Nanobody mutations against a Micrococcales YdhG-like protein

The target is a YdhG-like domain-containing protein from Micrococcales.

Target sequence: MGEVSDYIAGLEAPDRDVMERIRARAVSLVPDAVEGVSYGMPALRYRDSPLLSIMKAKAHIGLYPYSPPVIEAVASELEGYSWAKGTIRFTPEHPLPDSLVDRIILLRRDEIDEKKKR

Starting nanobody, numbered sequentially: EVQLVESGGRLVRTGGSLRLSCAASGSLSSIEMMGWFRQAPGKEREVVALIELSPGGTWHADFVKGRFTISRDNAKNTVYLQMNSLKPEDTAVYYCAAAEYLGGWDYWGQGTQVTVSS

The two are predicted to dock like this:
């Protein structure tokens, strides 16, 4: 198991289940991603860059795509959610739609690929 | 343009308690995250605890969960680390850090030494 999987497995339902769903989608969409640590936190990493972190806070779950531009690109879809420059916040009772999660992941992947120009 | 000053590190016996403080000053309006990291001799720097400055979510690394608590005093722009049940393996230099977003840990204090003796 990796750093992200181990972190999520230590959480209680329903947080664990919702967060594991997002982790699984990210690995499915970005098969070359690996689990690791970025900036001190469990993170999915892609091509030596942080792709995504998901962390449980006291009253919400935070999604961290490591990219203010990615959050800006989906901002029109975030009505009803709390968000900031580097963070999108949600709860198991009001989860992010799968299509939005996928778009965030793929935008970040594309951003990483563009920087690497491979 | 953000300054962080840690204090409170000292020698303490196994099982003891200690509170570290991090006073932040300067241009703080863009800072979304603060945290405590630590580095023992010969080891990589690792996250201990993180706090979102708004809305105030916190995380703690698994190795300190239940023993350490990060907290904040908004009026004084100060972040604390309450450390209980200290073990010799907690011996390290503890650093305060600040970031505009997760992935932007650009501001660091000079560190404060914590030594836990048997």
């Amino acid at each position: 198991m990796g750093e992200v999987s181990d972190y999520i497995a230590g959480l209680e339902a329903p947080d664990r289940d919702v967060m594991e769903r997002i982790r699984a989608r990210a690995v499915s969409l970005v098969p070359d991603a690996v689990e690791g640590v970025s900036y001190g936190m469990p993170a999915l990493r892609y091509r030596d860059s942080p792709l995504l972190s998901i962390m449980k806070a006291k009253a919400h779950i935070g999604l961290y795509p490591y990219s203010p531009p990615v959050i800006e690109a989906v901002a029109s879809e975030l009505e009803g959610y709390s968000w900031a420059k580097g963070t999108i916040r949600f709860t198991p009772e009001h989860p992010l739609p799968d299509s939005l999660v996928d778009r965030i992941i793929l935008l970040r992947r594309d951003e990483i690929d563009e920087k690497k120009k491979r | 343009e953000v300054q962080l000053v840690e204090s409170g590190g000292r020698l303490v016996r196994t099982g003891g308690s200690l509170r570290l403080s991090c006073a932040a000053s300067g241009s703080l309006s863009s800072i979304e995250m603060m945290g405590w990291f630590r580095q023992a001799p010969g080891k990589e720097r690792e996250v201990v605890a993180l706090i979102e400055l708004s809305p105030g979510g916190t995380w703690h690394a698994d190795f300190v969960k239940g023993r350490f608590t990060i907290s904040r005093d908004n009026a004084k722009n100060t972040v604390y680390l309450q450390m209980n049940s200290l073990k010799p393996e907690d011996t390290a230099v503890y650093y305060c850090a600040a970031a505009e977003y997760l992935g932007g840990w650009d501001y660091w204090g000079q560190g404060t030494q914590v030594t836990v003796s048997s």

The structures and binding effects described here, however plausible, are computed rather than measured.

The first design, E100→Y + G103→I in CDR3, is expected to be a weaker binder than the starting nanobody, which remains the working design. Tyrosine cannot keep the salt bridge from E100 to target K85, and isoleucine may disturb the backbone hydrogen bond from G103 to target Y39. The new contacts cannot be modelled reliably.

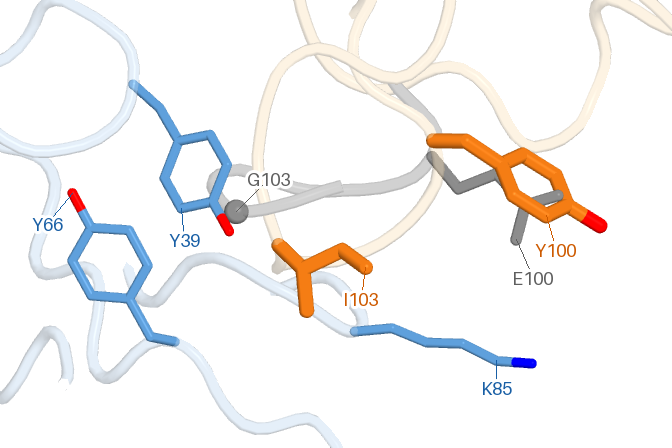
E100→Y + G103→I near target Y39, Y66 and K85, with old side chains gray, new ones orange and target residues blue. Here and below, any dashes link polar atoms that lie close in one sampled model; a bond that most other predictions lack is treated as absent in the text.

Y101→K + L102→A is predicted to destabilize the complex greatly. In CDR3, Y101 rests on target P68, and L102 lies against target M41, Y64 and Y66. No dependable pose emerges, but losing a ring and shortening the leucine probably removes useful nonpolar packing.

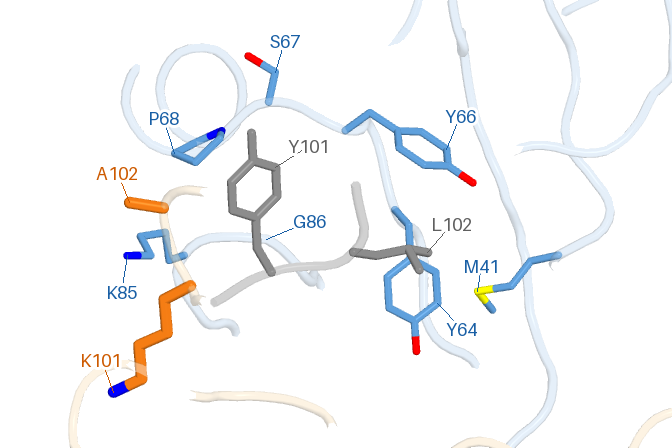
Y101→K + L102→A laid onto the earlier pose, beside target M41, Y64, Y66 and P68.

With E52→D + G103→Y, the nanobody is expected to be a weaker binder. E52 in CDR2 hydrogen-bonds to target H60 and Y64 and forms a salt bridge with target R89. Aspartate keeps the charge but may be too short, while tyrosine adds bulk near target Y39. The variant's placement is uncertain.

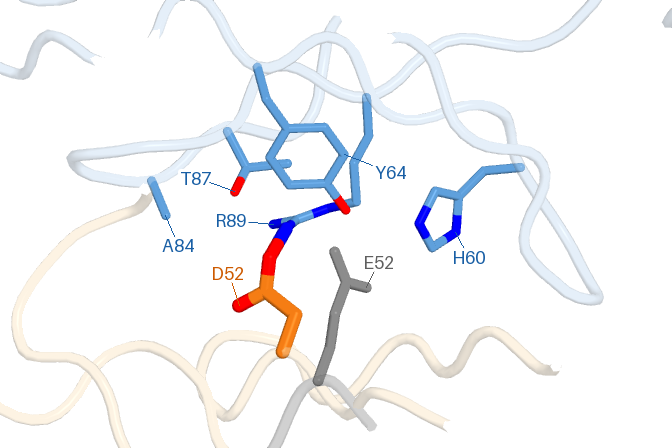
E52→D among target H60, Y64 and R89.

P55→S + L102→I is predicted to destabilize the complex. Serine offers less nonpolar surface where the CDR2 proline meets target H60 and R89. Isoleucine branches closer to the backbone than leucine and may fit target M41, Y64 and Y66 less well, though there is no trustworthy pose to check.

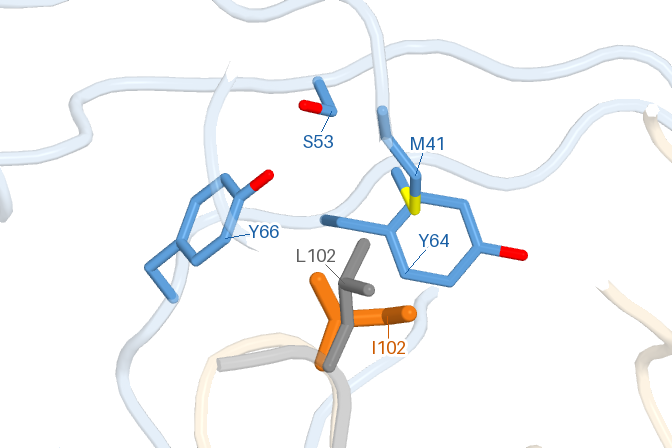
L102→I beside target M41, S53, Y64 and Y66.

A much weaker binder is expected from E100→G + Y101→P. The pair removes the charge facing target K85 and the ring on target P68. Glycine next to proline could also reshape CDR3, but the resulting interface is unresolved.

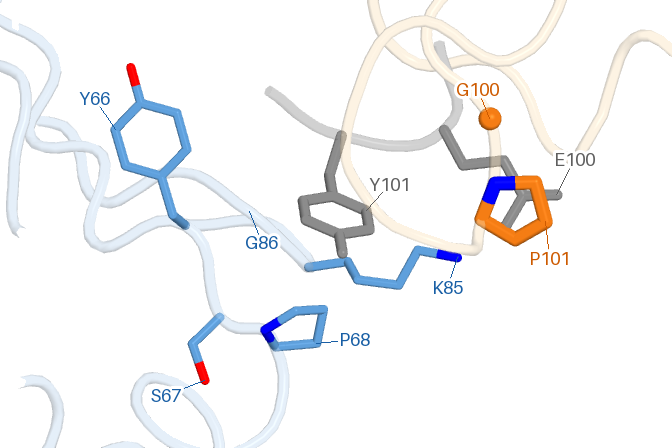
E100→G + Y101→P laid onto the earlier pose, near target Y66, P68 and K85.

Y101→T + G103→L is predicted to destabilize the complex, and its pose is unclear. Threonine probably covers target P68 less well than tyrosine, and leucine may crowd the spot where the nanobody backbone bonds to target Y39.

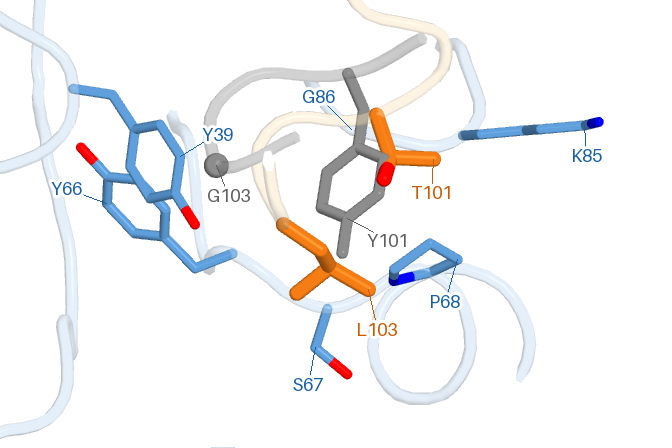
Y101→T + G103→L with target Y39, Y66 and P68.

The design with E32→D + G103→M is expected to be a far weaker binder. E32 in CDR1 lies along target K85 and hydrogen-bonds to its backbone, which aspartate may not reach. Without a reliable pose, replacing the glycine beside target Y39 is an equally plausible cause.

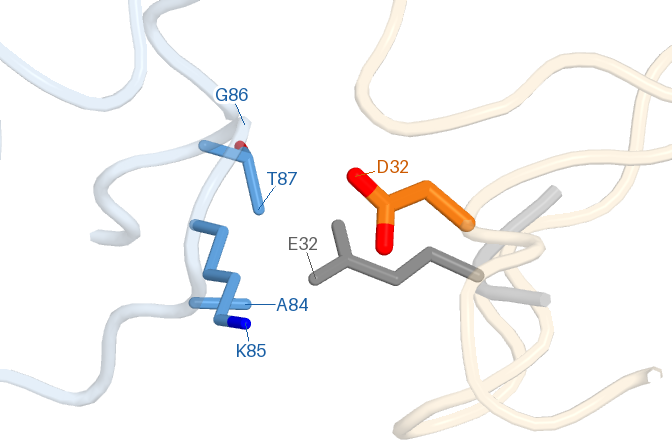
E32→D next to target A84, K85, G86 and T87.

G103→I + W105→I is predicted to destabilize the complex severely. Both original CDR3 residues hydrogen-bond to target Y39, and W105 also packs against it. The new arrangement is uncertain, but isoleucine has neither tryptophan's broad ring nor its side-chain hydrogen-bond donor. The starting nanobody is still the working design.

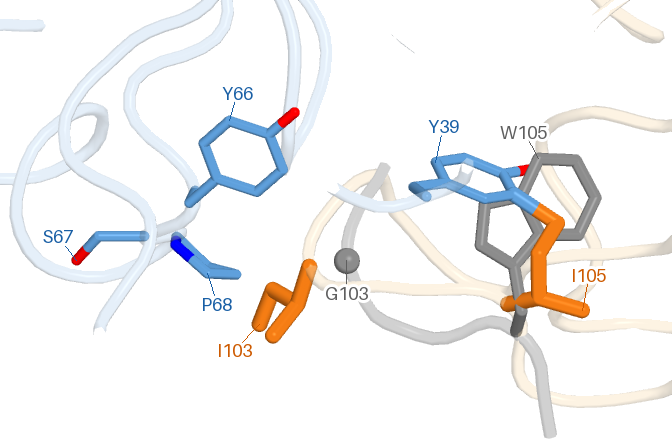
G103→I + W105→I near target Y39, Y66 and P68.

G57→A + L102→F is expected to give a stronger binder and becomes the working design. Position 57 in CDR2 only grazes target A57 and H60, before and after. F102 keeps leucine's partners, target M41, Y64 and Y66, and its ring may fill this aromatic patch better, although neither mutation is tested alone. In the framework, F37 and W108 now reach target Y39 and V47 reaches target M41, while E52 in CDR2 loses its hydrogen bond to target H60.

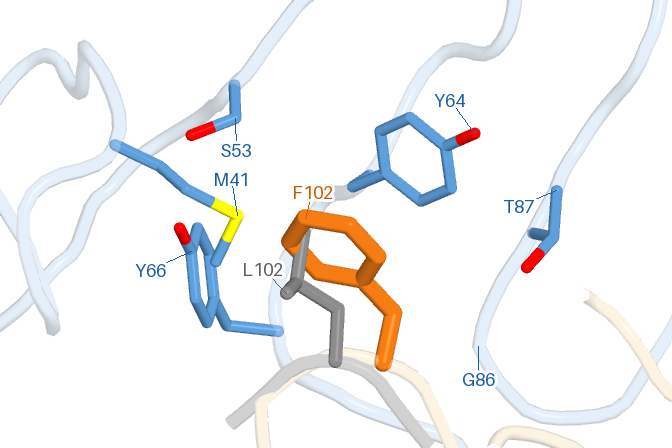
L102→F among target M41, S53, Y64 and Y66.

Adding S30→Q + E32→W in CDR1 is predicted to destabilize the complex, so the pair is dropped. Position 30 stays at the fringe of target K85. W32 trades glutamate's hydrogen bond and packing with that lysine for contact with target Y39, Y64 and Y66. The pose shifts, separating nanobody F37 from target Y39 and nanobody V47 and L50 from target M41, losses that seem to outweigh the gain.

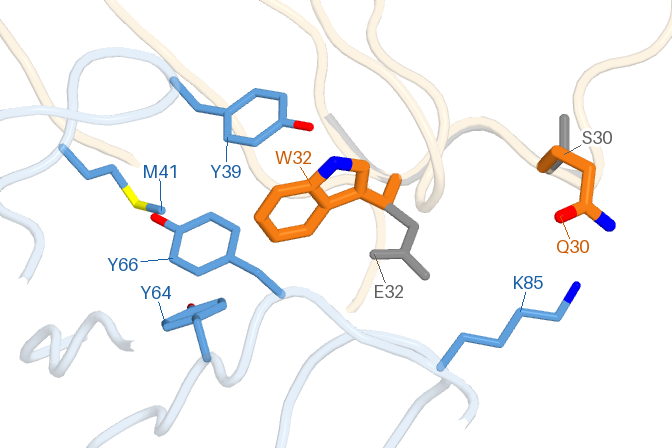
S30→Q + E32→W near target Y39, Y64, Y66 and K85, with the old binder laid onto the new pose.

A57→F + T58→E in CDR2 leaves predicted stability about unchanged and is not kept. F57 reaches target M41, A57 and Y64, while position 58 has no lasting contact either way. Target Y39 gains packing from nanobody V47 and a backbone hydrogen bond from G103, but loses nanobody F37 and W108, and V47 leaves target M41. These changes may cancel.

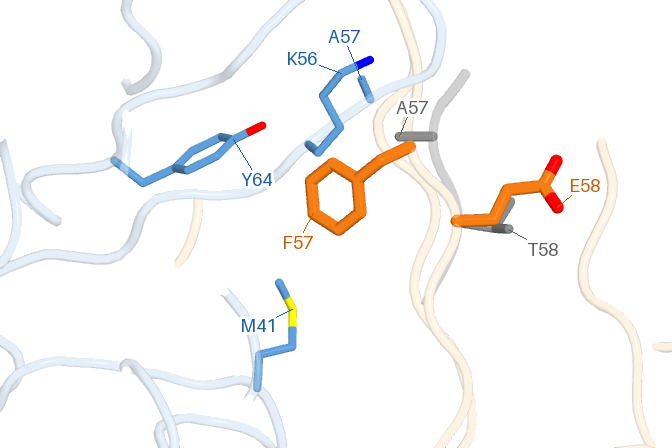
A57→F + T58→E near target M41, A57 and Y64, with the old binder laid onto the new pose.

L50→F + G103→A is expected to make a weaker binder. Position 50 in CDR2 still contacts target M41, and A103 presses on target Y66, which glycine only brushes. These contacts do not explain the decline.

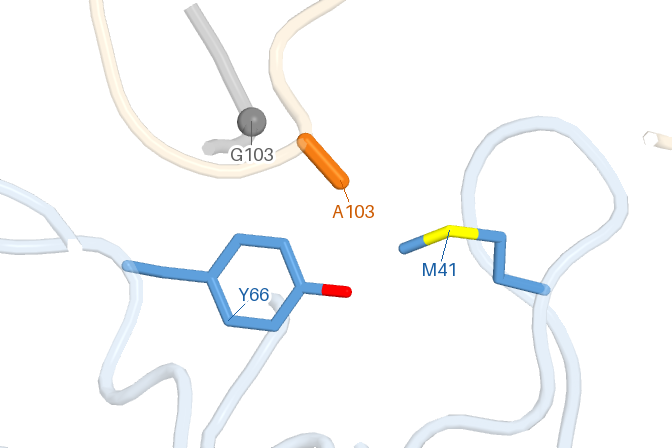
G103→A with target M41 and Y66.

E100→R + Y101→Q is predicted to destabilize the complex sharply. In the working design, E100 hardly meets target K85, whereas Y101 spreads over target Y66, P68, K85 and G86. Glutamine probably cannot replace that ring, and arginine may repel the lysine, though the variant has no dependable pose.

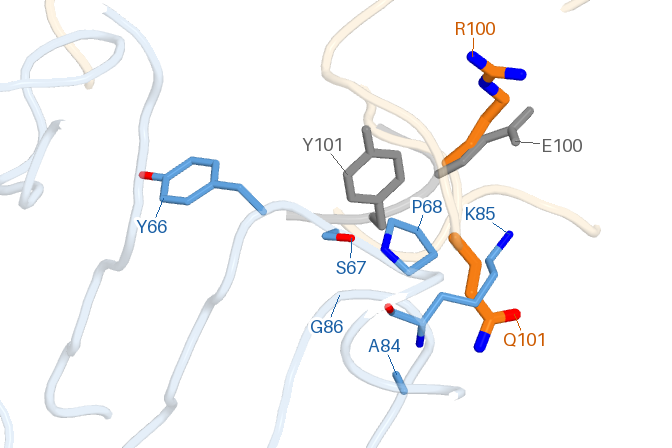
E100→R + Y101→Q laid onto the earlier pose, beside target Y66, P68, K85 and G86.

With A57→V + G103→Q, a much weaker binder is expected. Nanobody A57 sits just off target A57 and H60, and G103 just off target Y39 and Y66. The new contacts are unknown. Since position 57 accepts phenylalanine in an earlier design, losing the glycine is the likelier cause, although valine's branching could matter.

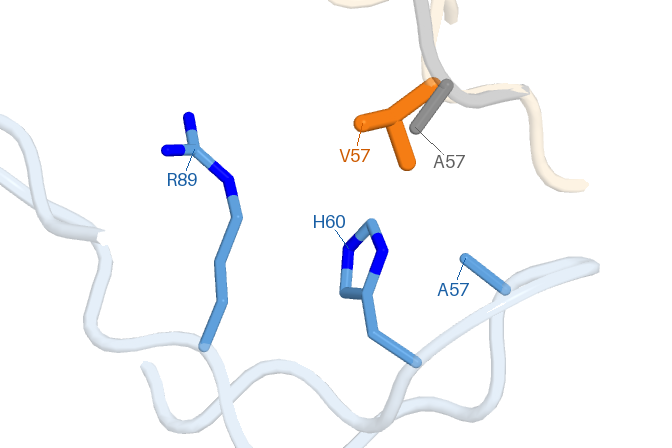
A57→V laid onto the earlier pose, near target A57, H60 and R89.

P55→L + G104→K is predicted to stabilize the complex, and both mutations join the working design. L55 lies against target R89, which proline only skims, and neighboring S54 gains a hydrogen bond to the same arginine. Position 104 in CDR3 has no persistent contact before or after, so the contacts point to CDR2 without excluding an indirect effect of the lysine.

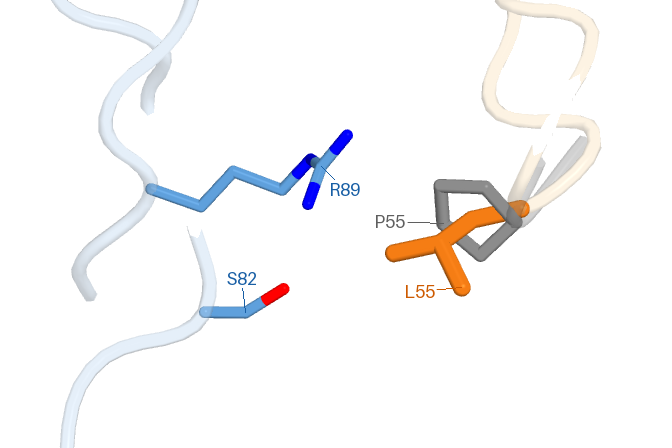
P55→L beside target S82 and R89.

The design with S54→D + W59→Y in CDR2 is expected to be a stronger binder and is carried forward. D54 turns the hydrogen bond with target R89 into a salt bridge. W59 hydrogen-bonds to target Y7 and packs against target Y7 and M55, whereas Y59 lies along target M55, K56 and A57 and hydrogen-bonds to target Y64. Nanobody E52 also gains a bond to that tyrosine. The charge pairing, the ring's new fit or both may be responsible.

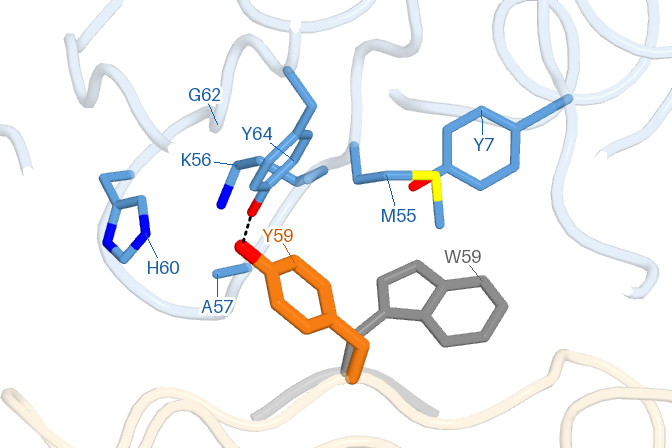
W59→Y among target Y7, M55, K56, A57 and Y64.

D54→H + A57→Y is predicted to destabilize the complex greatly. Histidine removes a negative charge paired with target R89, and tyrosine adds bulk near target A57 and H60. The pose is unreliable, but the earlier tolerance of a ring at 57 makes the lost salt bridge the main suspect.

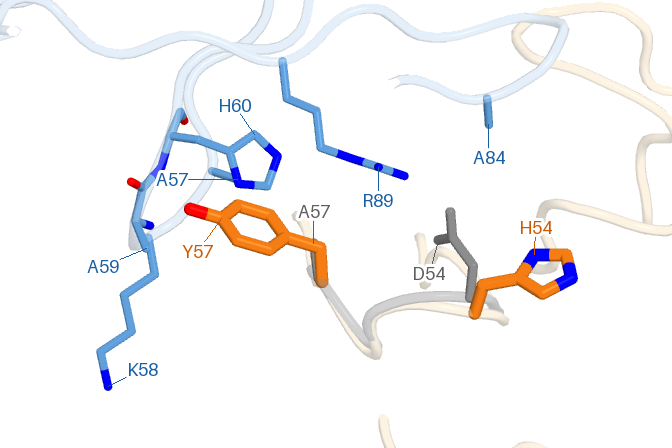
D54→H + A57→Y laid onto the earlier pose, near target A57, H60 and R89.

From D54→I + G103→N, a far weaker binder is expected. Isoleucine can form neither aspartate's salt bridge nor serine's side-chain hydrogen bond with target R89, and asparagine replaces the glycine near target Y39 and Y66. Either could matter, and no clear pose separates them.

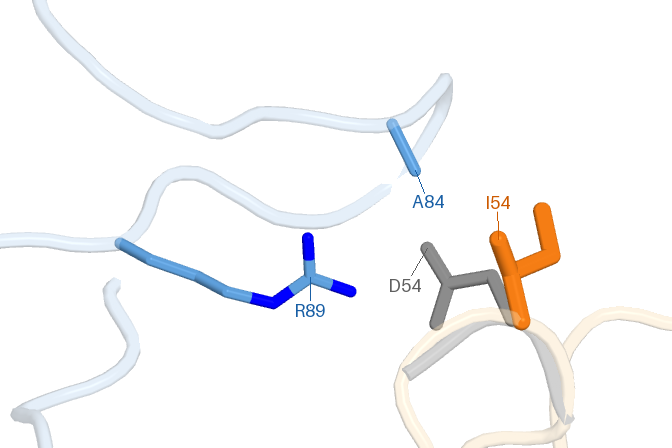
D54→I laid onto the earlier pose, beside target A84 and R89.

The best design overall carries S54→D + P55→L + G57→A + W59→Y + L102→F + G104→K. It is expected to be a much stronger binder than the starting nanobody, and its interface is modelled with moderate confidence.

Final sequence: EVQLVESGGRLVRTGGSLRLSCAASGSLSSIEMMGWFRQAPGKEREVVALIELDLGATYHADFVKGRFTISRDNAKNTVYLQMNSLKPEDTAVYYCAAAEYFGKWDYWGQGTQVTVSS

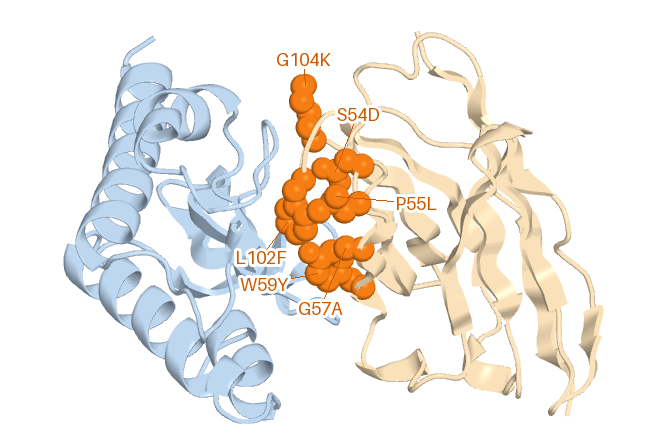
The whole final complex, with the target pale blue, the nanobody pale orange and side chains that differ from the start as orange spheres.

Against this target, the predictions favor an aromatic CDR3: F102 on target M41, S53, M55, Y64 and Y66, Y101 on target Y66, P68 and G86, and W105 on target Y39 and M41, supported by framework F37, V47 and W108. In CDR2 they favor acidic E52 and D54 with nonpolar L55 around target R89, and a tyrosine at 59 that bonds to target Y64. In CDR1, E32 holds the backbone of target K85 and G86.

The predictions disfavor removing the rings at nanobody positions 101 and 105, shortening the glutamates at 32 and 52, or giving up the acids at 54 and 100. Every design that replaces G103, even with alanine, is predicted to bind more weakly, perhaps because the loop needs glycine's small size or backbone freedom. All mutations come in pairs, so these preferences for single positions remain inferences.